The target is the ubiquitin-like modifier HUB1 from Sordariales.

Target sequence: MIIVTVNDRLGTKAQIPALPSDTIKQFKVMVAMKIGREPHEILLKRQGERPFKDILTLSEYGISNGVQIDLEVDAGD

Starting nanobody, numbered sequentially along the chain: QVQLQESGGGLVQAGGSLRLSCAASGRTFIILAMGWFRQAPGKEREFVATVFRSSGNTVYADFVKGRFTLSRDNAKNMVYLQMNSLKPEDTAVYYCGAIATRDPDDLSLARWYWGQGTQVTVSS

Nothing here was measured in a lab: every structure was predicted, and every effect was judged by computation.

## Design 1: I99E/L107A

With I99E/L107A in the nanobody's CDR3, predicted binding went down. The changes replaced one greasy side chain with an acid and trimmed another to a methyl group. Neither this design nor the starting one settled into a reliable pose, so there were no contacts to compare. The starting sequence remained the working design.

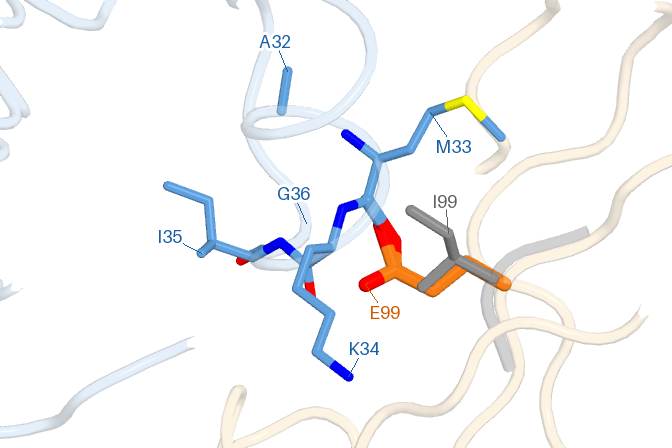
I99E near target residues A32 to G36, with the old binder laid onto the new pose, the old side chain in gray, the new one in orange and the target's residues in blue. Each close-up shows one of several predicted models, with close polar atoms joined by dashes; some don't hold up in repeat predictions, and the text doesn't count them.

## Design 2: G35K

With G35K in CDR1, the modelled complex seemed more loosely bound. A long, charged lysine needs far more room than glycine, but the pose was still too uncertain to show whether that mattered. The change was dropped.

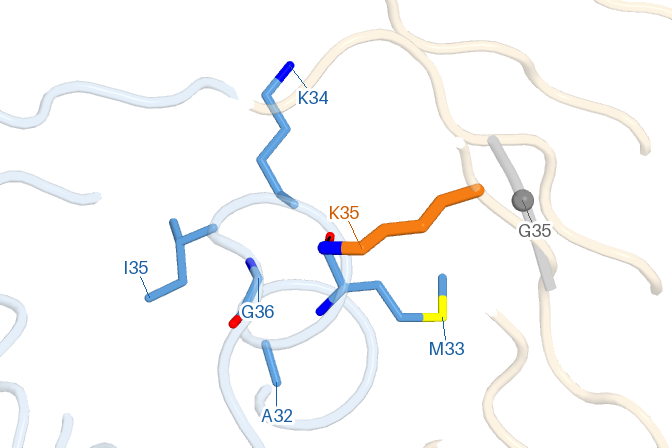
G35K, shown with target residues A32 to G36.

## Design 3: I99F

Predicted affinity after I99F stood below that of the working design. This CDR3 position stayed hydrophobic, with a flat ring replacing a branched chain. Again no trustworthy pose emerged to explain the result, and isoleucine stayed.

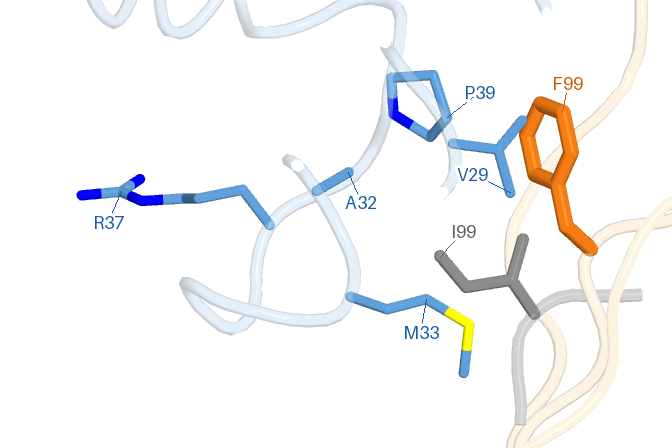
I99F, shown with target V29, A32, M33, R37 and P39.

## Design 4: T50W/A110I

With T50W/A110I, the binder appeared to hold the target less tightly in the prediction. The changes added hydrophobic bulk to CDR2 and CDR3, respectively. The placement on HUB1 remained unresolved, so neither could be singled out, and both were discarded.

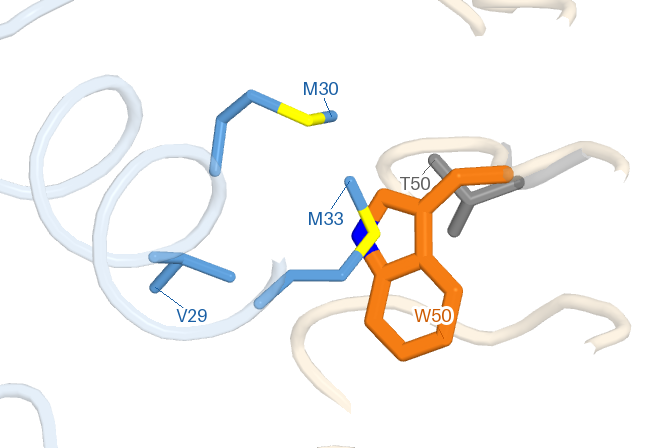
T50W near target V29, M30 and M33, with the old binder laid onto the new pose.

## Design 5: W112H

W112H, in CDR3, was predicted to make the nanobody bind better. Where the tryptophan version had no dependable pose, this one docked at the end of a HUB1 helix and the loop that follows it.

H112 rested against target M33 and G36 and hydrogen-bonded to the backbone of target R37, while its own backbone bonded to target E38. The smaller ring may have fitted a spot too cramped for tryptophan. This became the working design.

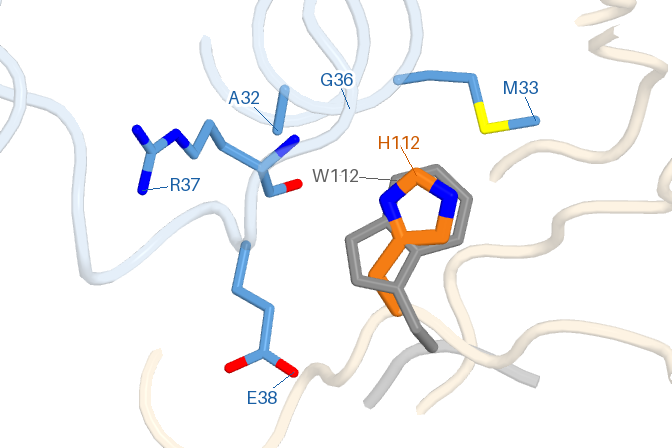
W112H, shown with target A32, M33, G36, R37 and E38.

## Design 6: M34A/G97S

Computed binding rose with M34A/G97S, a change in CDR1 paired with one in CDR3. Both positions only grazed target M33, before and after. Elsewhere, the binder's S54 gained contact with target Q26, and its F37 lost contact with target M33.

Those contacts do little to explain the gain. The pair may have altered how the nanobody supports its binding loops, though the two changes could not be judged separately. Both were carried forward.

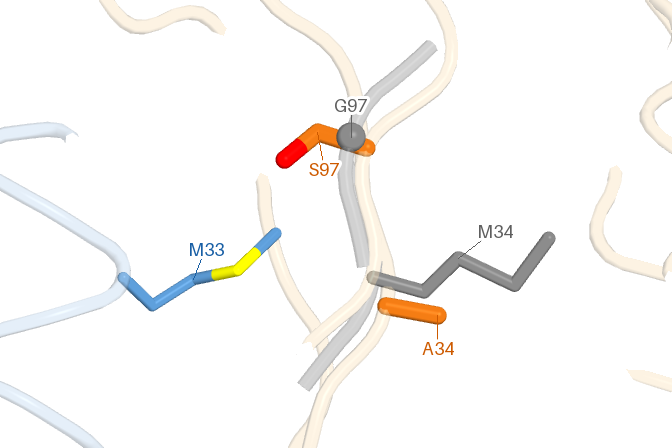
M34A/G97S, shown with target M33.

## Design 7: F52G/N57F

With F52G/N57F, both in CDR2, the predicted complex seemed more tightly bound. The binder's F52 had leaned on target M30 and M33, whereas glycine just brushed M30. Position 57 went the other way: asparagine had hardly reached target M1, but phenylalanine covered M1, P17, A18 and L19.

That largely nonpolar patch, on a HUB1 strand and nearby loops, is a natural partner for an aromatic ring. Covering it plausibly outweighed the lost packing, which included the binder's R111 against target E38, but removing the ring at 52 could also have helped. The pair joined the working design.

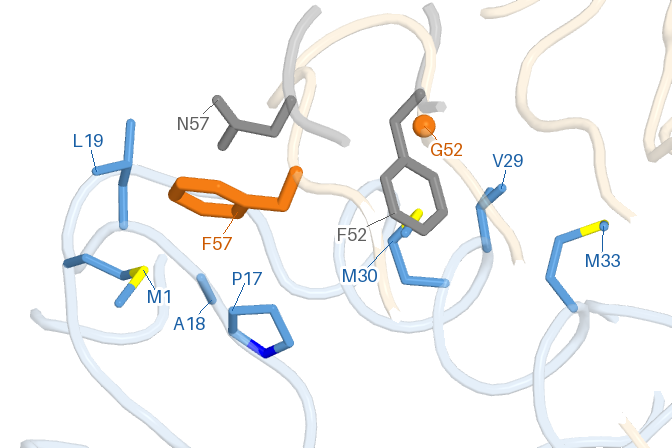
F52G/N57F, shown with target M1, P17, A18, L19, V29, M30 and M33.

## Design 8: F57L/V59T

Predicted affinity after F57L/V59T stood about level with that of the working design. In CDR2, leucine reached the same four target residues as F57, and threonine lay against target P17 and K34 as valine had. The binder's S55 also picked up target L19.

The patch under position 57 therefore seemed to accept a nonpolar side chain without a ring, and threonine probably passed at 59 because it is shaped much like valine. With no clear gain, F57 and V59 stayed.

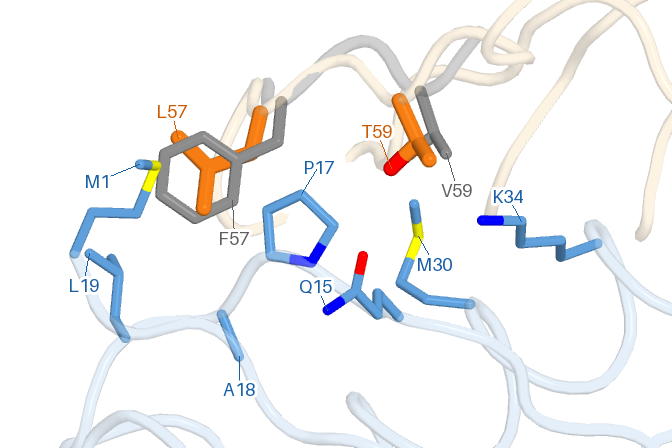
F57L/V59T, shown with target M1, Q15, P17, A18, L19, M30 and K34.

## Design 9: R53W/H112M

With R53W/H112M, the modelled binder appeared to grip the target more tightly. Position 53, in CDR2, made no lasting contact with HUB1 as either residue. At 112, methionine gave up histidine's hydrogen bond to the target R37 backbone but extended its packing from target M33 and G36 to R37 and E38. The backbone bond to E38 held, and the binder's R111 regained its contact with that residue.

A flexible, nonpolar chain may follow this loop more closely than a ring can, although an indirect contribution from W53 cannot be excluded. Both changes were kept.

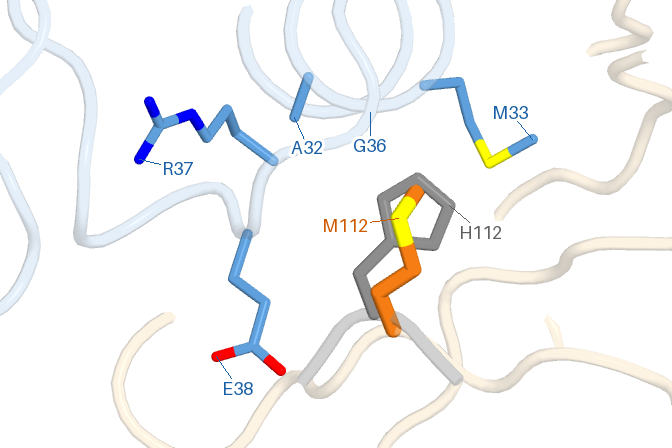
H112M, shown with target A32, M33, G36, R37 and E38.

## Design 10: A34T/D105E

A34T/D105E was predicted to make the nanobody bind worse. In CDR3, the longer E105 kept the backbone hydrogen bond that D105 had made to target K25 and added a salt bridge with it. The binder's T34, like alanine, only skimmed target M33, which its F37 now touched again.

The added contacts do not account for the decline. An exposed salt bridge often earns little, and the branched threonine may have been awkward at 34. Neither change was retained.

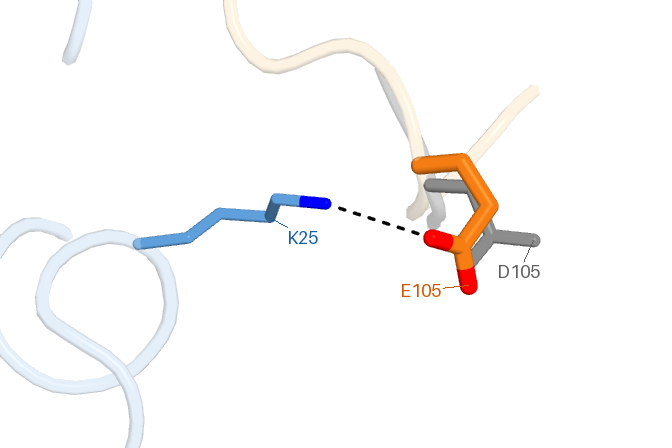
D105E, shown with target K25.

## Design 11: S54H

With S54H in CDR2, computed binding stayed about where it was. Serine had no consistent contact in the working design, and histidine made only a glancing one with target Q26. The position seemed too peripheral for the swap to matter, and S54 stayed.

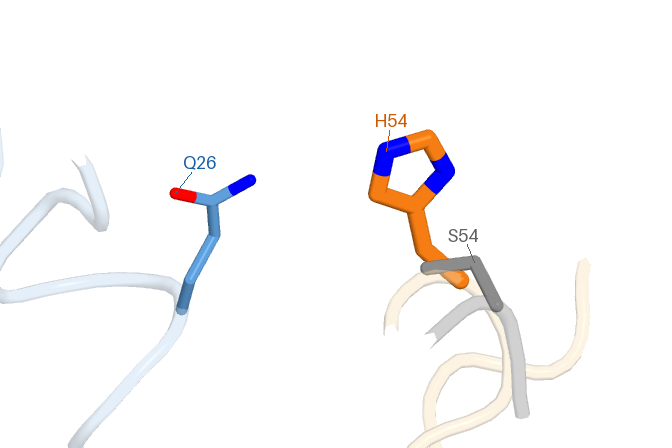
S54H, shown with target Q26.

## Design 12: L32I/M112Y

With L32I/M112Y, the modelled complex seemed far more loosely bound. In CDR1, isoleucine sat against target V29 just as leucine had. Y112 kept all of methionine's contacts and added a hydrogen bond to the backbone of target M33.

Two other contacts disappeared, however: the binder's F37 with target G36, and its I99 with target V29. The long, rigid tyrosine may have propped the surfaces apart, though L32I could share the blame. The working design was unchanged.

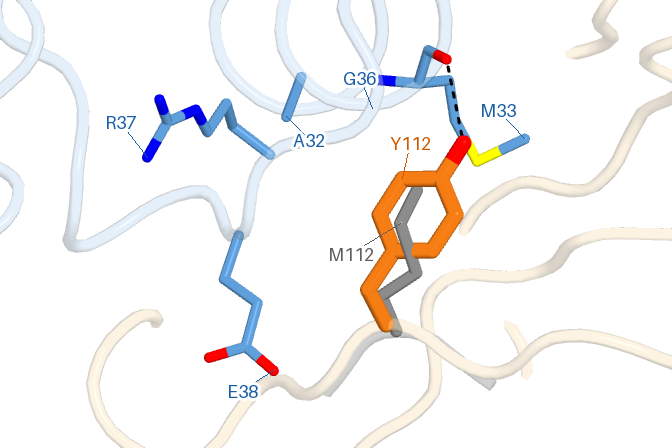
M112Y, shown with target A32, M33, G36, R37 and E38.

## Design 13: A34F/V59Q

Predicted affinity after A34F/V59Q stood far below that of the working design. The binder's V59 had packed against target I16, P17 and K34. Glutamine kept the first two and hydrogen-bonded to the lysine instead. Despite its size, the binder's F34 scarcely met target M33. Its F37 gained contact with that methionine, while D105 lost its bond to target K25.

Since the ring at 34 added no real contact, it may have crowded the nanobody's own structure. Glutamine may also have fitted less snugly than valine. Both were set aside.

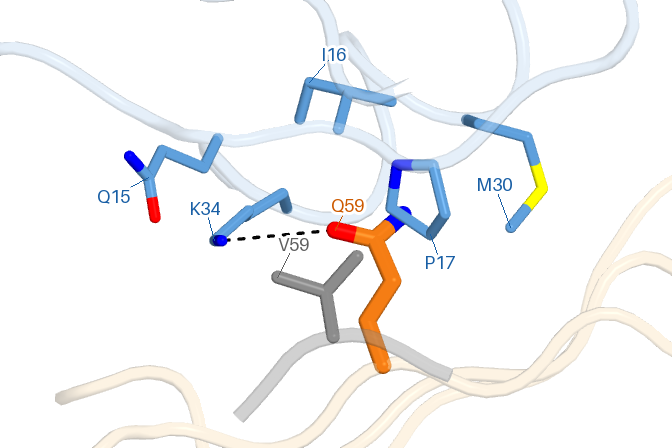
V59Q, shown with target Q15, I16, P17, M30 and K34.

## Design 14: G52E/M112S

With G52E/M112S, the binder appeared to bind less tightly in the model. E52 packed against target M30, which glycine had only brushed. S112 hydrogen-bonded to the target R37 backbone and kept the contacts with E38, but lost methionine's packing on M33, G36 and R37.

The surrounding interface shifted too. The binder's T50 and V59 reached target M30, V59 left target K34, F37 left target G36, and the backbone bond to target K25 passed from D105 to P104. Serine was probably too short to fill its site, and an acid beside a methionine may have added a cost. The pair was dropped.

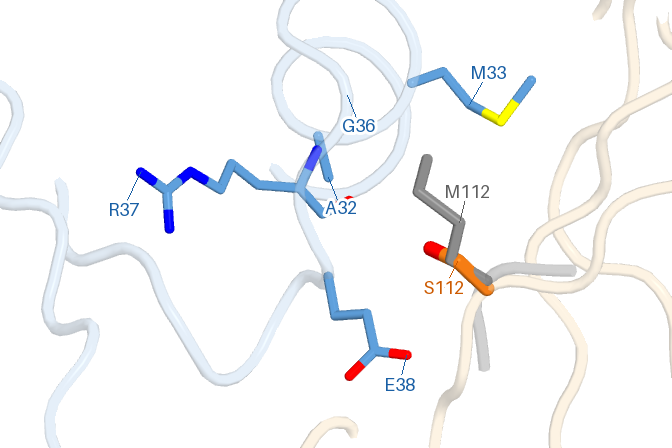
M112S, shown with target A32, M33, G36, R37 and E38.

## Design 15: V51I/V59F

V51I/V59F, both in CDR2, made for weaker predicted binding. Position 51 remained at the fringe of target M30, and F59 touched the same target residues as valine: I16, P17 and K34. Meanwhile, the binder's D105 lost its backbone bond to target K25.

The larger side chains found no new partners and may have nudged the nanobody out of position. Both valines stayed.

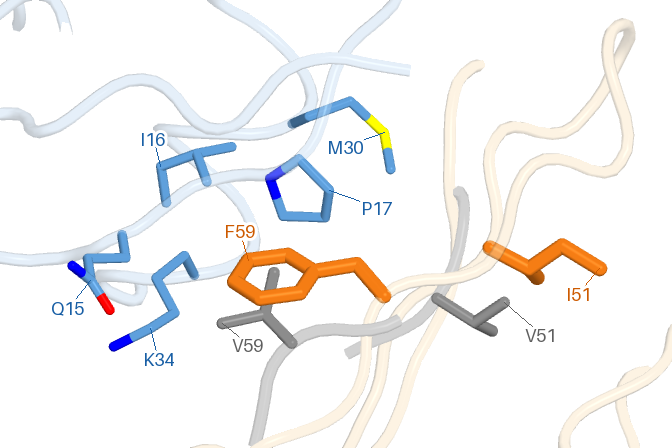
V51I/V59F, shown with target Q15, I16, P17, M30 and K34.

## Design 16: T50I

With T50I in CDR2, predicted binding held roughly steady. Threonine had packed against target M33 alone, while isoleucine also reached M30 and K34, and the binder's F37 gained contact with M33. A nonpolar side chain suits this methionine-rich helix face, yet the extra contacts brought no clear benefit. T50 was retained.

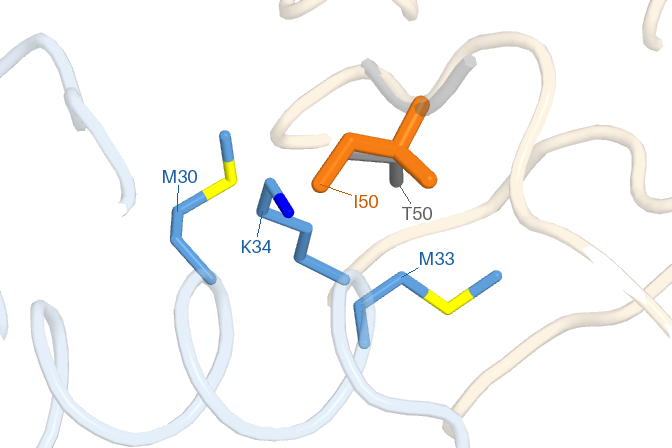
T50I, shown with target M30, M33 and K34.

## Design 17: A34W/M112Y

With A34W/M112Y, the predicted complex seemed much more loosely bound. The binder's W34 made only marginal contact with target M33, and its S54 gained packing and a hydrogen bond with target Q26. Y112 again added a bond to the target M33 backbone, and again the binder's F37 lost target G36 and its I99 lost target V29.

Seeing the same losses as in design 12, with a different partner change, pointed toward tyrosine as their cause. Bulk at 34 may have compounded the problem. Neither change was kept.

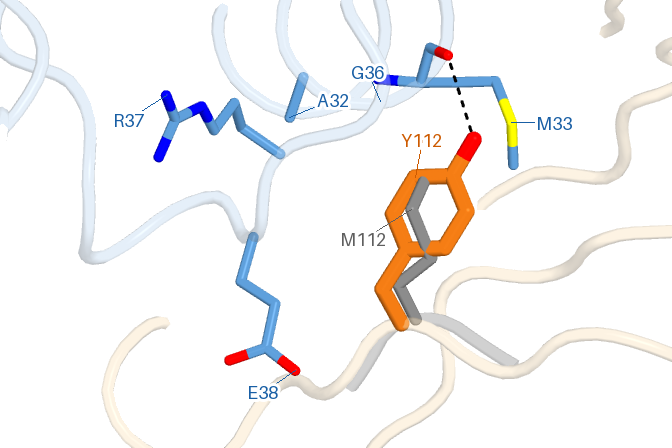
M112Y, shown with target A32, M33, G36, R37 and E38.

## What HUB1 wants from a binder

The best design overall was design 9, carrying M34A/F52G/R53W/N57F/G97S/W112M. It had a confidently modelled interface and was predicted to bind far better than the starting nanobody.

Its sequence: QVQLQESGGGLVQAGGSLRLSCAASGRTFIILAAGWFRQAPGKEREFVATVGWSSGFTVYADFVKGRFTLSRDNAKNMVYLQMNSLKPEDTAVYYCSAIATRDPDDLSLARMYWGQGTQVTVSS

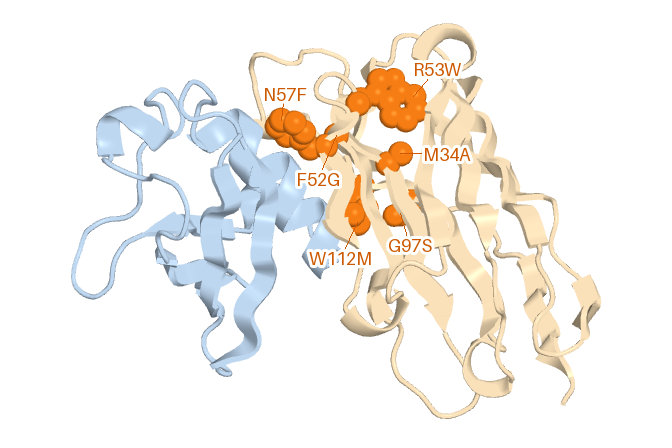
The whole final complex, with the target in pale blue, the binder in pale orange and the side chains that differ from the start as orange spheres.

The predictions favor a mostly nonpolar surface laid over the HUB1 helix around M33. The binder's L32, A33, T50 and I99 covered target V29, A32 and M33, while framework residues F37 and F47 met target G36 and K34. In CDR3, I99, L107 and A110 gathered around target P39, and the D105 backbone bonded to target K25. Both replacements for I99 fared worse, though they were tried before a reliable pose existed.

At binder position 112, facing target M33 and the G36 to E38 loop, the predictions favor a medium-sized side chain. Histidine beat tryptophan, the best design had methionine, and designs with tyrosine or serine fell back. On the target's strand side, they favor phenylalanine or leucine at 57, over M1 and P17 to L19, and a compact valine or threonine at 59. Most of these preferences came from paired changes, so they remain inferences.

The things to avoid, on these predictions, are large rings at binder positions 34 and 112 and longer side chains at 59. An extra hydrogen bond or salt bridge was no guarantee of improvement: several designs gained one and still lost predicted affinity, often while giving up packing elsewhere.